Interviewer: What surface does the binder cover?

Designer: A patch of loops and short strands on a DUF2591 domain-containing protein from an unclassified Pseudomonas, mixing basic, aromatic and aliphatic side chains. The structures and binding effects discussed here are all computed, not measured.

Interviewer: The target sequence is: MGGLVEVPVCELTGAALDWAVAAVEGVSVALCPPAYGNGWRVRYELIHCQAKYSPSTEWHHVGPVIEQNRVALRPDSGAWAAGVETSGAPIEWRHASDPLVAICRTVVAHKHGPFIHIPQELI

The starting design, a helical minibinder, is: MFFKLEYLYKKYGLSEEEYEKLKPLFVEMVEMYKKRVKEKREAGILSPEVDKQDVYDILDAIDDKHDVTDKQKIVLSLALIDEGKKLN

Backbone model:
């Protein structure tokens, strides 16, 4: 695995965001090189197979993330805002044009902070 | 080509509607796998054992183009491994 690059969470999309969600959610993933028209991506273990981990683009992957973190999601000026409710503090809303991206960004920012180190292959 | 896929969709509790969706996806996956086998054979690197990395990479490519659930991915991958044994 190559080096890590520090990236603002607000700029994360695609496989880089998926990796970040895996990191904060404790999902064990591996980097997968391009093949069969795929780019660099992350893969996780299912029963009897391995599959791409895609919470930023697949609802059934983000569903457990929403439930575990009690994510709030609302429309915002033609885009989406997501936040995590925390006792005793105002919600810090994170934004994206895509609702799953907003959800993933808010969970990563809440659990890790506004910047995270990402494998350079995913950028 | 569909015997193992039919067994597996029932085993994993998928509906008949889901099975009908999976059939054309599985055909596409088999064609990708055949192409890879041909490439490996021409390069002299084909082994008798199915390379699961090819299976999982092909599954990733299908997932990028189609909305498939985790159970559907499991069924497709196991069916492709079985079919790959016949194709290698």
């Amino acid at each position: 695995m190559g080096g890590l690059v520090e990236v603002p969470v607000c700029e994360l999309t695609g496989a880089a965001l998926d990796w970040a969600v895996a990191a904060v959610e404790g999902v064990s993933v591996a980097l997968c090189p391009p093949a069969y028209g795929n780019g660099w991506r992350v893969r996780y273990e299912l029963i009897h197979c391995q599959a791409k981990y895609s919470p930023s683009t697949e609802w059934h992957h983000v569903g457990p993330v929403i439930e575990q973190n009690r994510v709030a999601l609302r429309p915002d000026s033609g885009a989406w805002a997501a936040g995590v409710e925390t006792s005793g503090a105002p919600i810090e809303w994170r934004h994206a044009s895509d609702p799953l991206v907003a959800i993933c960004r808010t969970v990563v920012a809440h659990k890790h902070g506004p910047f995270i180190h990402i494998p350079q292959e995913l950028i | 080509m569909f015997f193992k896929l039919e067994y597996l969709y029932k085993k994993y509790g998928l509906s008949e509607e889901e099975y009908e969706k999976l059939k054309p996806l599985f055909v596409e996956m088999v064609e990708m796998y055949k192409k890879r086998v041909k490439e490996k054979r021409e390069a002299g690197i084909l082994s008798p054992e199915v390379d699961k990395q090819d299976v999982y990479d092909i599954l990733d490519a299908i997932d990028d183009k189609h909305d498939v659930t985790d159970k559907q991915k499991i069924v497709l991958s196991l069916a492709l491994i079985d079919e790959g044994k016949k194709l290698n």

How do they meet?

Designer: The binder's third helix runs past the target's Tyr36, Arg41, Arg43 and Lys52, while its fourth lies against the target's Leu46, His48 and Cys49. Each step is compared with the parent, the best design so far.

Interviewer: What does Y12R do in the first helix?

Designer: Predicted binding is about unchanged, so the parent stays. Tyrosine and arginine alike only graze the target's His48, leaving little to gain or lose.

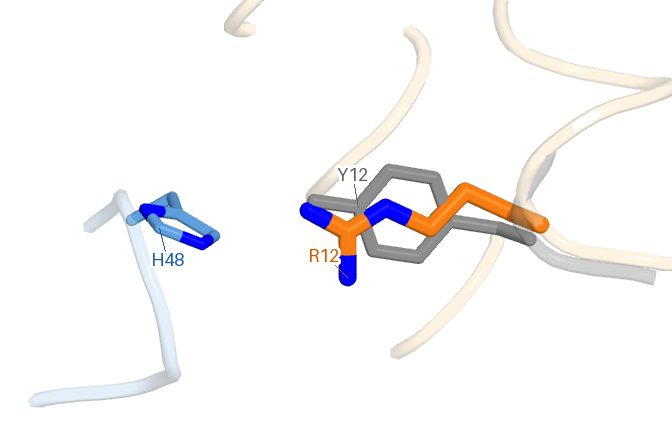
Y12R beside the target's His48, with the old side chain gray, the new one orange and target residues blue. Here and below, any dashes link polar atoms that lie close in one sampled model; only those that persist from model to model count as bonds in the text.

Interviewer: And R36Q in the second helix, with D63E in the third?

Designer: The design is about as likely to bind, by the model, and neither mutation is kept. Glutamine rests on the target's Tyr36 as arginine did. The binder's Asp63 sits near the like-charged target Glu58, whereas the longer glutamate meets the target's Lys52, without evident benefit.

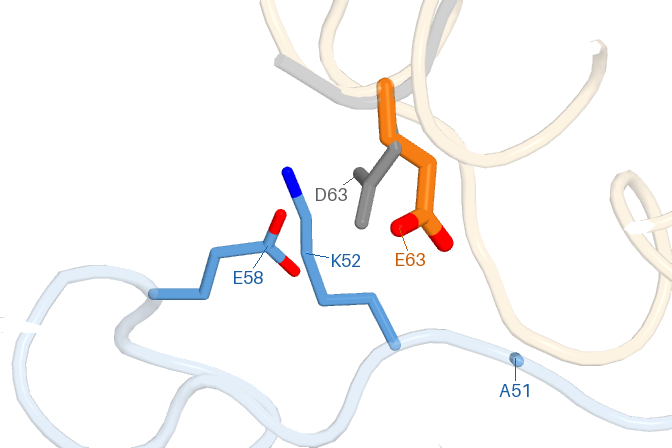
D63E with the target's Ala51, Lys52 and Glu58.

Interviewer: What about Y56Q in the third helix, with I74L and S77L in the fourth?

Designer: They are predicted to weaken binding greatly. In the parent, Tyr56 lies against the target's Arg43, Cys49 and Gln50, Ile74 meets its Leu46 and Cys49, and Ser77 skims its His48 and Cys49. The variant cannot be placed reliably, so losing the broad aromatic ring is only one possible cause.

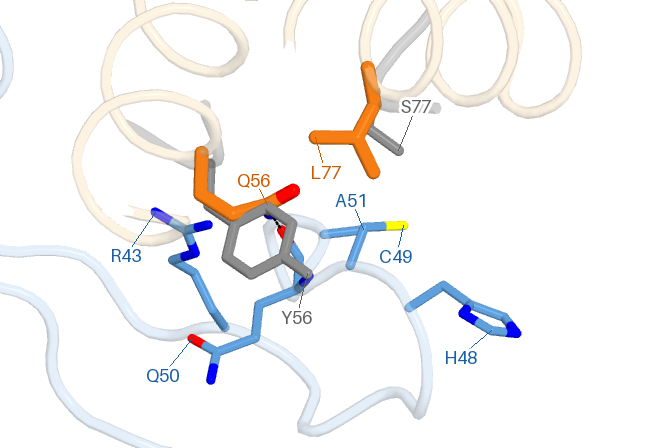
Y56Q and S77L near the target's Arg43, His48, Cys49 and Gln50.

Interviewer: Suppose Y56R comes with S77K?

Designer: That design is much less likely to bind, by the model, and its position is uncertain. Besides removing the ring, it brings positive charge toward the target's Arg43, which may repel it.

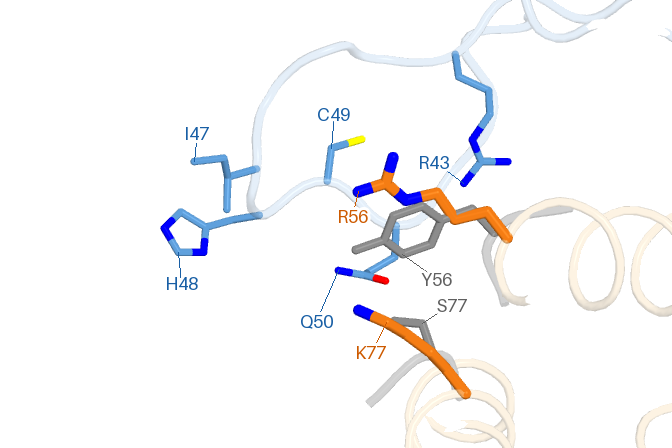
Y56R and S77K near the target's Arg43, His48 and Cys49.

Interviewer: How does R36L with Y56N fare?

Designer: The pair is predicted to weaken binding, and no dependable arrangement emerges. Leucine replaces the arginine touching the target's Tyr36, and asparagine is probably too small to cover what the binder's Tyr56 did. Their effects cannot be separated.

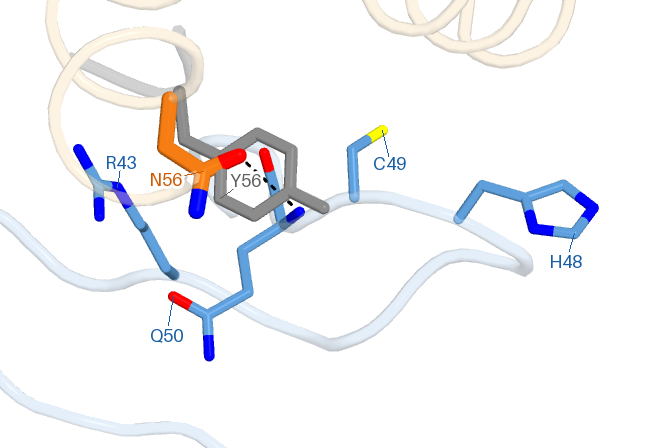
Y56N with the target's Arg43, Cys49 and Gln50.

Interviewer: What of I58V in the third helix and L78K in the fourth?

Designer: By the model, this version is less likely to bind. The parent's Ile58 leans on the target's Tyr36, and its Leu78 on the target's His48. Trimming one and charging the other could erode nonpolar contact, though the new interface is unresolved.

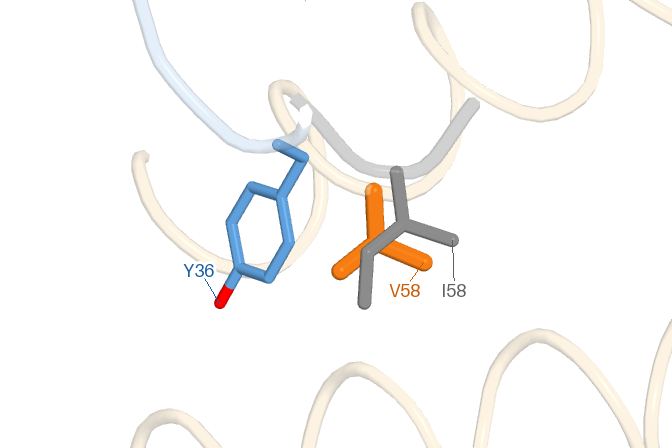
I58V beside the target's Tyr36.

Interviewer: And D57Y, in the third helix, with I74V?

Designer: They are predicted to weaken binding sharply, leaving no trustworthy pose. The binder's Asp57 forms salt bridges with the target's Arg41 and Arg43, touches its Ala35 and Tyr36, and makes a backbone hydrogen bond to its Asn38. Tyrosine cannot supply that charge, while valine shortens the binder's Ile74.

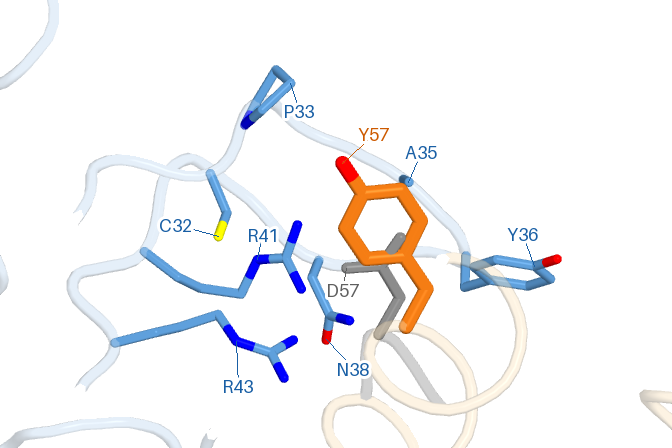
D57Y among the target's Tyr36, Asn38, Arg41 and Arg43.

Interviewer: What happens with R36E and D57M?

Designer: Again the design is far less likely to bind, by the model, with no settled placement. Glutamate reverses a charge beside the target's Tyr36, and methionine cannot form salt bridges. Both Asp57 replacements have companions, but together they suggest the target's arginines want an acid here.

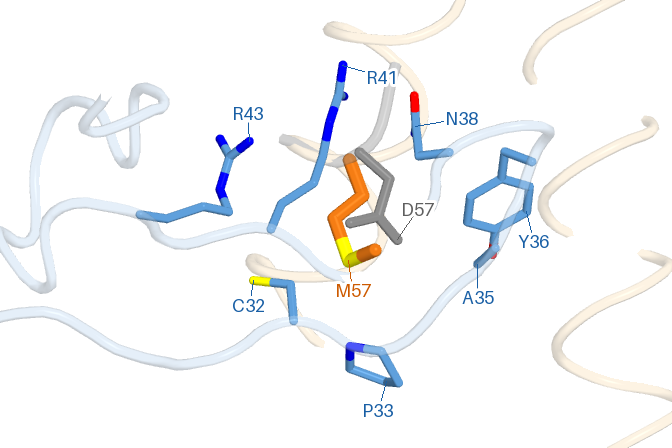
D57M among the target's Tyr36, Asn38, Arg41 and Arg43.

Interviewer: What does I74E do?

Designer: It is predicted to strengthen binding, and this becomes the parent. Isoleucine offered only nonpolar contact with the target's Leu46 and Cys49. Glutamate lies along that loop's Leu46, Ile47 and His48 and hydrogen-bonds to the backbone of Ile47, His48 and Cys49. Backbone NH groups suit a carboxylate, which plausibly explains the gain. The binder's Tyr12 also now touches and hydrogen-bonds to the target's His48, and its Ser77 settles against the target's Cys49.

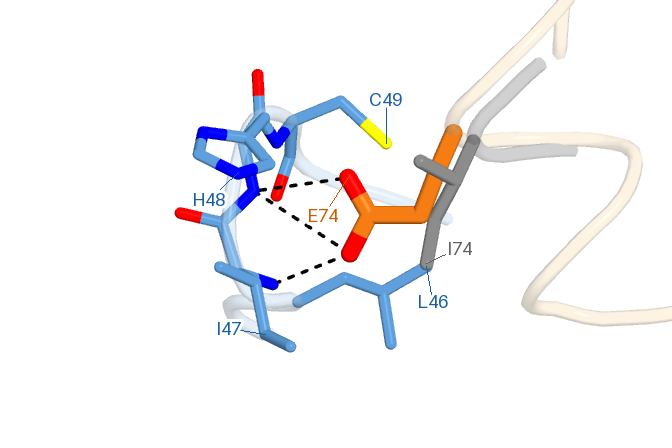
I74E with the target's Leu46, Ile47, His48 and Cys49.

Interviewer: How about Y56F and I58Y, with D70K in the fourth helix?

Designer: The combination is predicted to weaken binding greatly, and cannot be positioned with confidence. Phenylalanine keeps the ring of the binder's Tyr56 but drops its hydroxyl, and the new tyrosine adds bulk by the target's Tyr36. Lysine replaces an aspartate that hydrogen-bonds to the target's Tyr44 and His61. Any could be responsible.

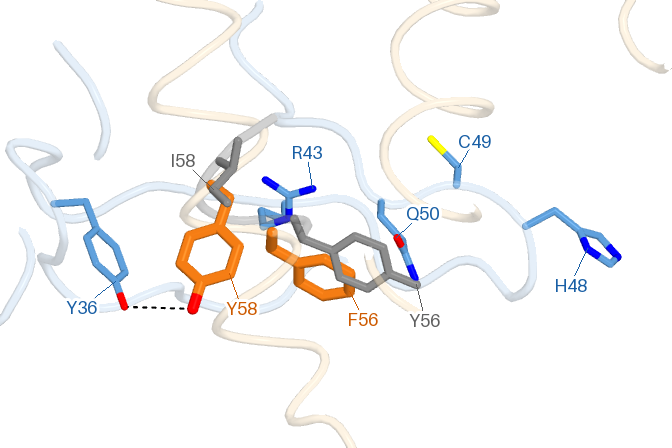
Y56F and I58Y near the target's Tyr36, Arg43 and Cys49.

Interviewer: And Y12F with Q53E, in the third helix?

Designer: This design is more likely to bind, by the model, so both carry forward. Glutamate turns a hydrogen bond with the target's Arg43 into a salt bridge. Phenylalanine stays against the target's His48 without tyrosine's hydrogen bond, and the binder's Glu74 loses its bond to the target's Cys49 backbone. The added charge pairing may outweigh those losses, but neither mutation appears alone.

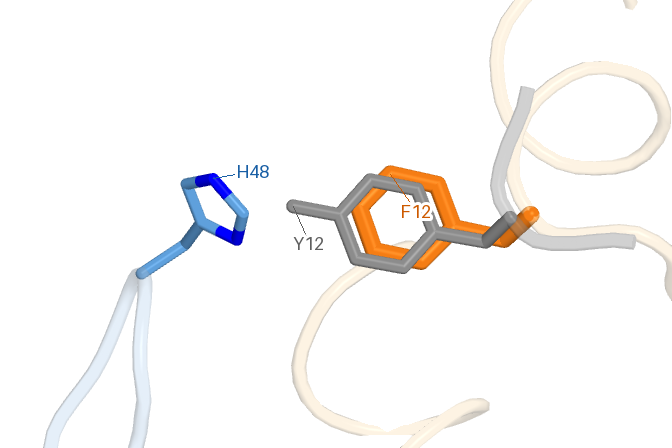
Y12F beside the target's His48.

Interviewer: What comes of D64E in the third helix, V68L in the following loop, and E74D?

Designer: They are predicted to weaken binding. Glutamate preserves the salt bridge to the target's Lys52, and leucine, like valine, only brushes its His60. The binder's Asp74 bonds to the target's backbone at His48 and Cys49 but loses its Leu46 and Ile47, although the binder's Lys73 picks up that leucine. Shorter reach is a plausible cause.

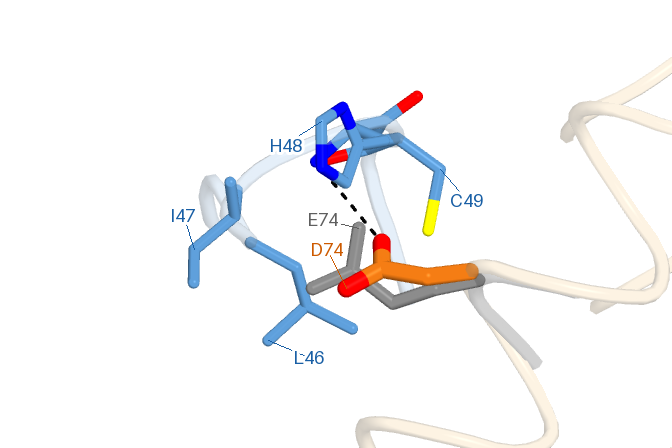
E74D with the target's Leu46, Ile47, His48 and Cys49.

Interviewer: What about V27I in the second helix?

Designer: Predicted binding holds level, and the parent stays. Neither side chain makes lasting contact with the target.

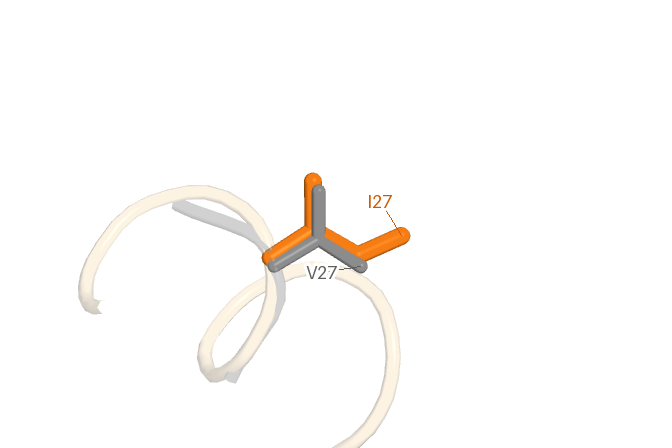
V27I, with no target residue close enough to draw.

Interviewer: And M32V and R36H in that helix, with D60Q in the third?

Designer: By the model, the result is much less likely to bind. Valine and histidine maintain contact with the target's Tyr36, histidine adding a hydrogen bond, and the binder's Asp54 now touches it too. Glutamine hydrogen-bonds to the target's Arg41 and Gln50 backbone, but gives up aspartate's salt bridges with that arginine and Arg43. The binder's Tyr56 also loses the target's Arg43. Neutral bonds probably substitute poorly for charge here.

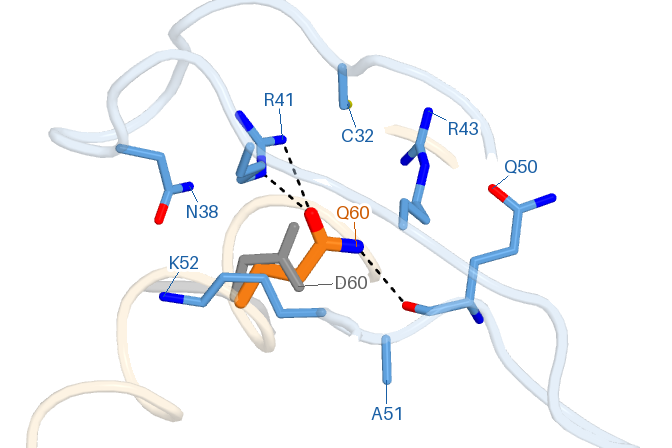
D60Q among the target's Arg41, Arg43, Gln50 and Lys52.

Interviewer: What do the binder's R41K, in the second helix, D70T and S77A do?

Designer: Together they are predicted to strengthen binding, and all join the parent. Binder position 41 has no stable target contact either way. Threonine keeps touching the target's Leu46 but sheds the hydrogen bonds to its Tyr44 and His61. Alanine, which favors helices, meets the target's Cys49 as serine did, and the binder's Glu74 loses side-chain packing with the target's Ile47. These contacts don't explain the gain.

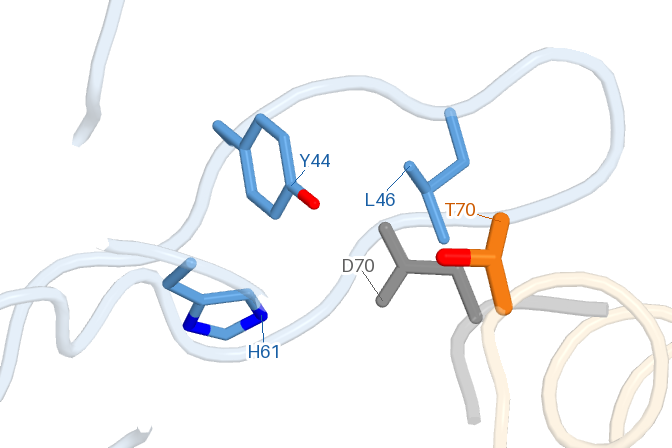
D70T with the target's Tyr44, Leu46 and His61.

Interviewer: How does N88Q fare, at the binder's C-terminus?

Designer: It leaves predicted binding essentially the same and is not kept. Neither amide engages the target consistently.

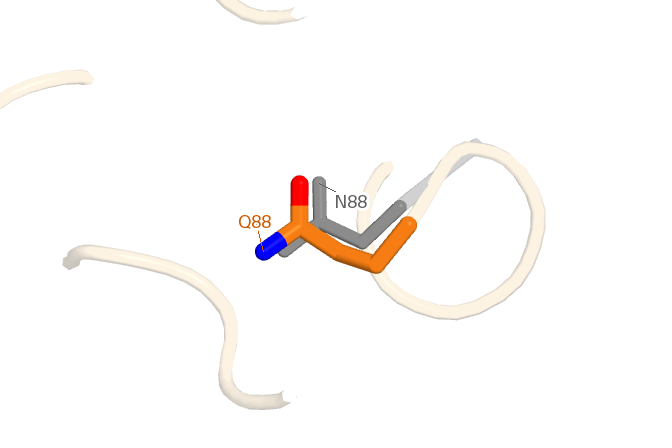
N88Q, with no target residue near enough to show.

Interviewer: What about E74Y with L78Y?

Designer: The pair is predicted to weaken binding severely, with no reliable placement. It removes the carboxylate bonded to the target's Ile47 and His48 backbone, and two large rings may crowd that loop.

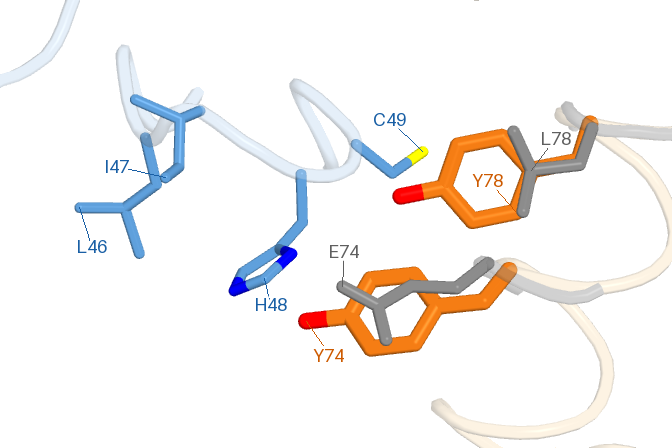
E74Y and L78Y by the target's Leu46, Ile47, His48 and Cys49.

Interviewer: And I58W, D64K and E74V?

Designer: That design is far less likely to bind, by the model, and its pose is unclear. Tryptophan adds bulk by the target's Tyr36, lysine puts a like charge opposite its Lys52, and valine's side chain cannot hydrogen-bond to its backbone. Each might contribute.

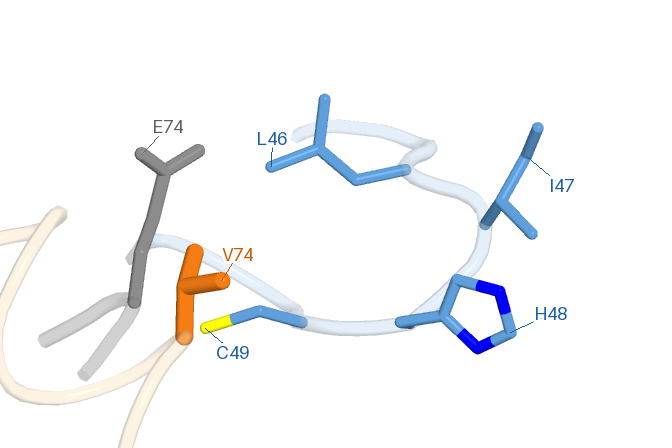
E74V with the target's Leu46, Ile47, His48 and Cys49.

Interviewer: Which design comes out best?

Designer: The one carrying Y12F, R41K, Q53E, D70T, I74E and S77A. By the model, it is much more likely to bind than the start, and its interface is confidently predicted.

Its sequence is: MFFKLEYLYKKFGLSEEEYEKLKPLFVEMVEMYKKRVKEKKEAGILSPEVDKEDVYDILDAIDDKHDVTTKQKEVLALALIDEGKKLN

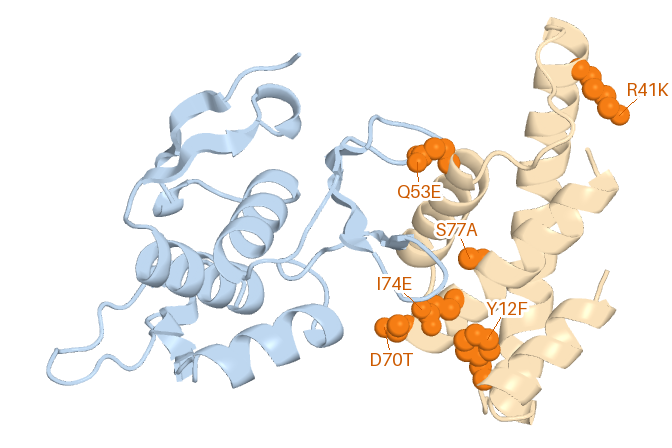
The final complex, with the target pale blue, the binder pale orange and side chains that differ from the start as orange spheres.

Interviewer: So what does this target want from a binder?

Designer: The predictions favor an acidic third helix, with Glu53, Asp57 and Asp60 facing the target's arginines and an acid at 64 facing its Lys52. They favor glutamate at binder position 74, bonded to the backbone of the target's Ile47 and His48, the only gain traced to a single mutation.

Around those charges, they favor the binder's Tyr56 against the target's Arg43 and Cys49, its Ile58 against the target's Tyr36, and its Phe12 and Leu78 against the target's His48. Small, neutral side chains are accommodated at binder positions 70 and 77.

They argue against neutralizing or reversing the interface acids, replacing the binder's Tyr56, or adding bulk at its positions 58, 74 and 78, though those warnings all rest on combined mutations.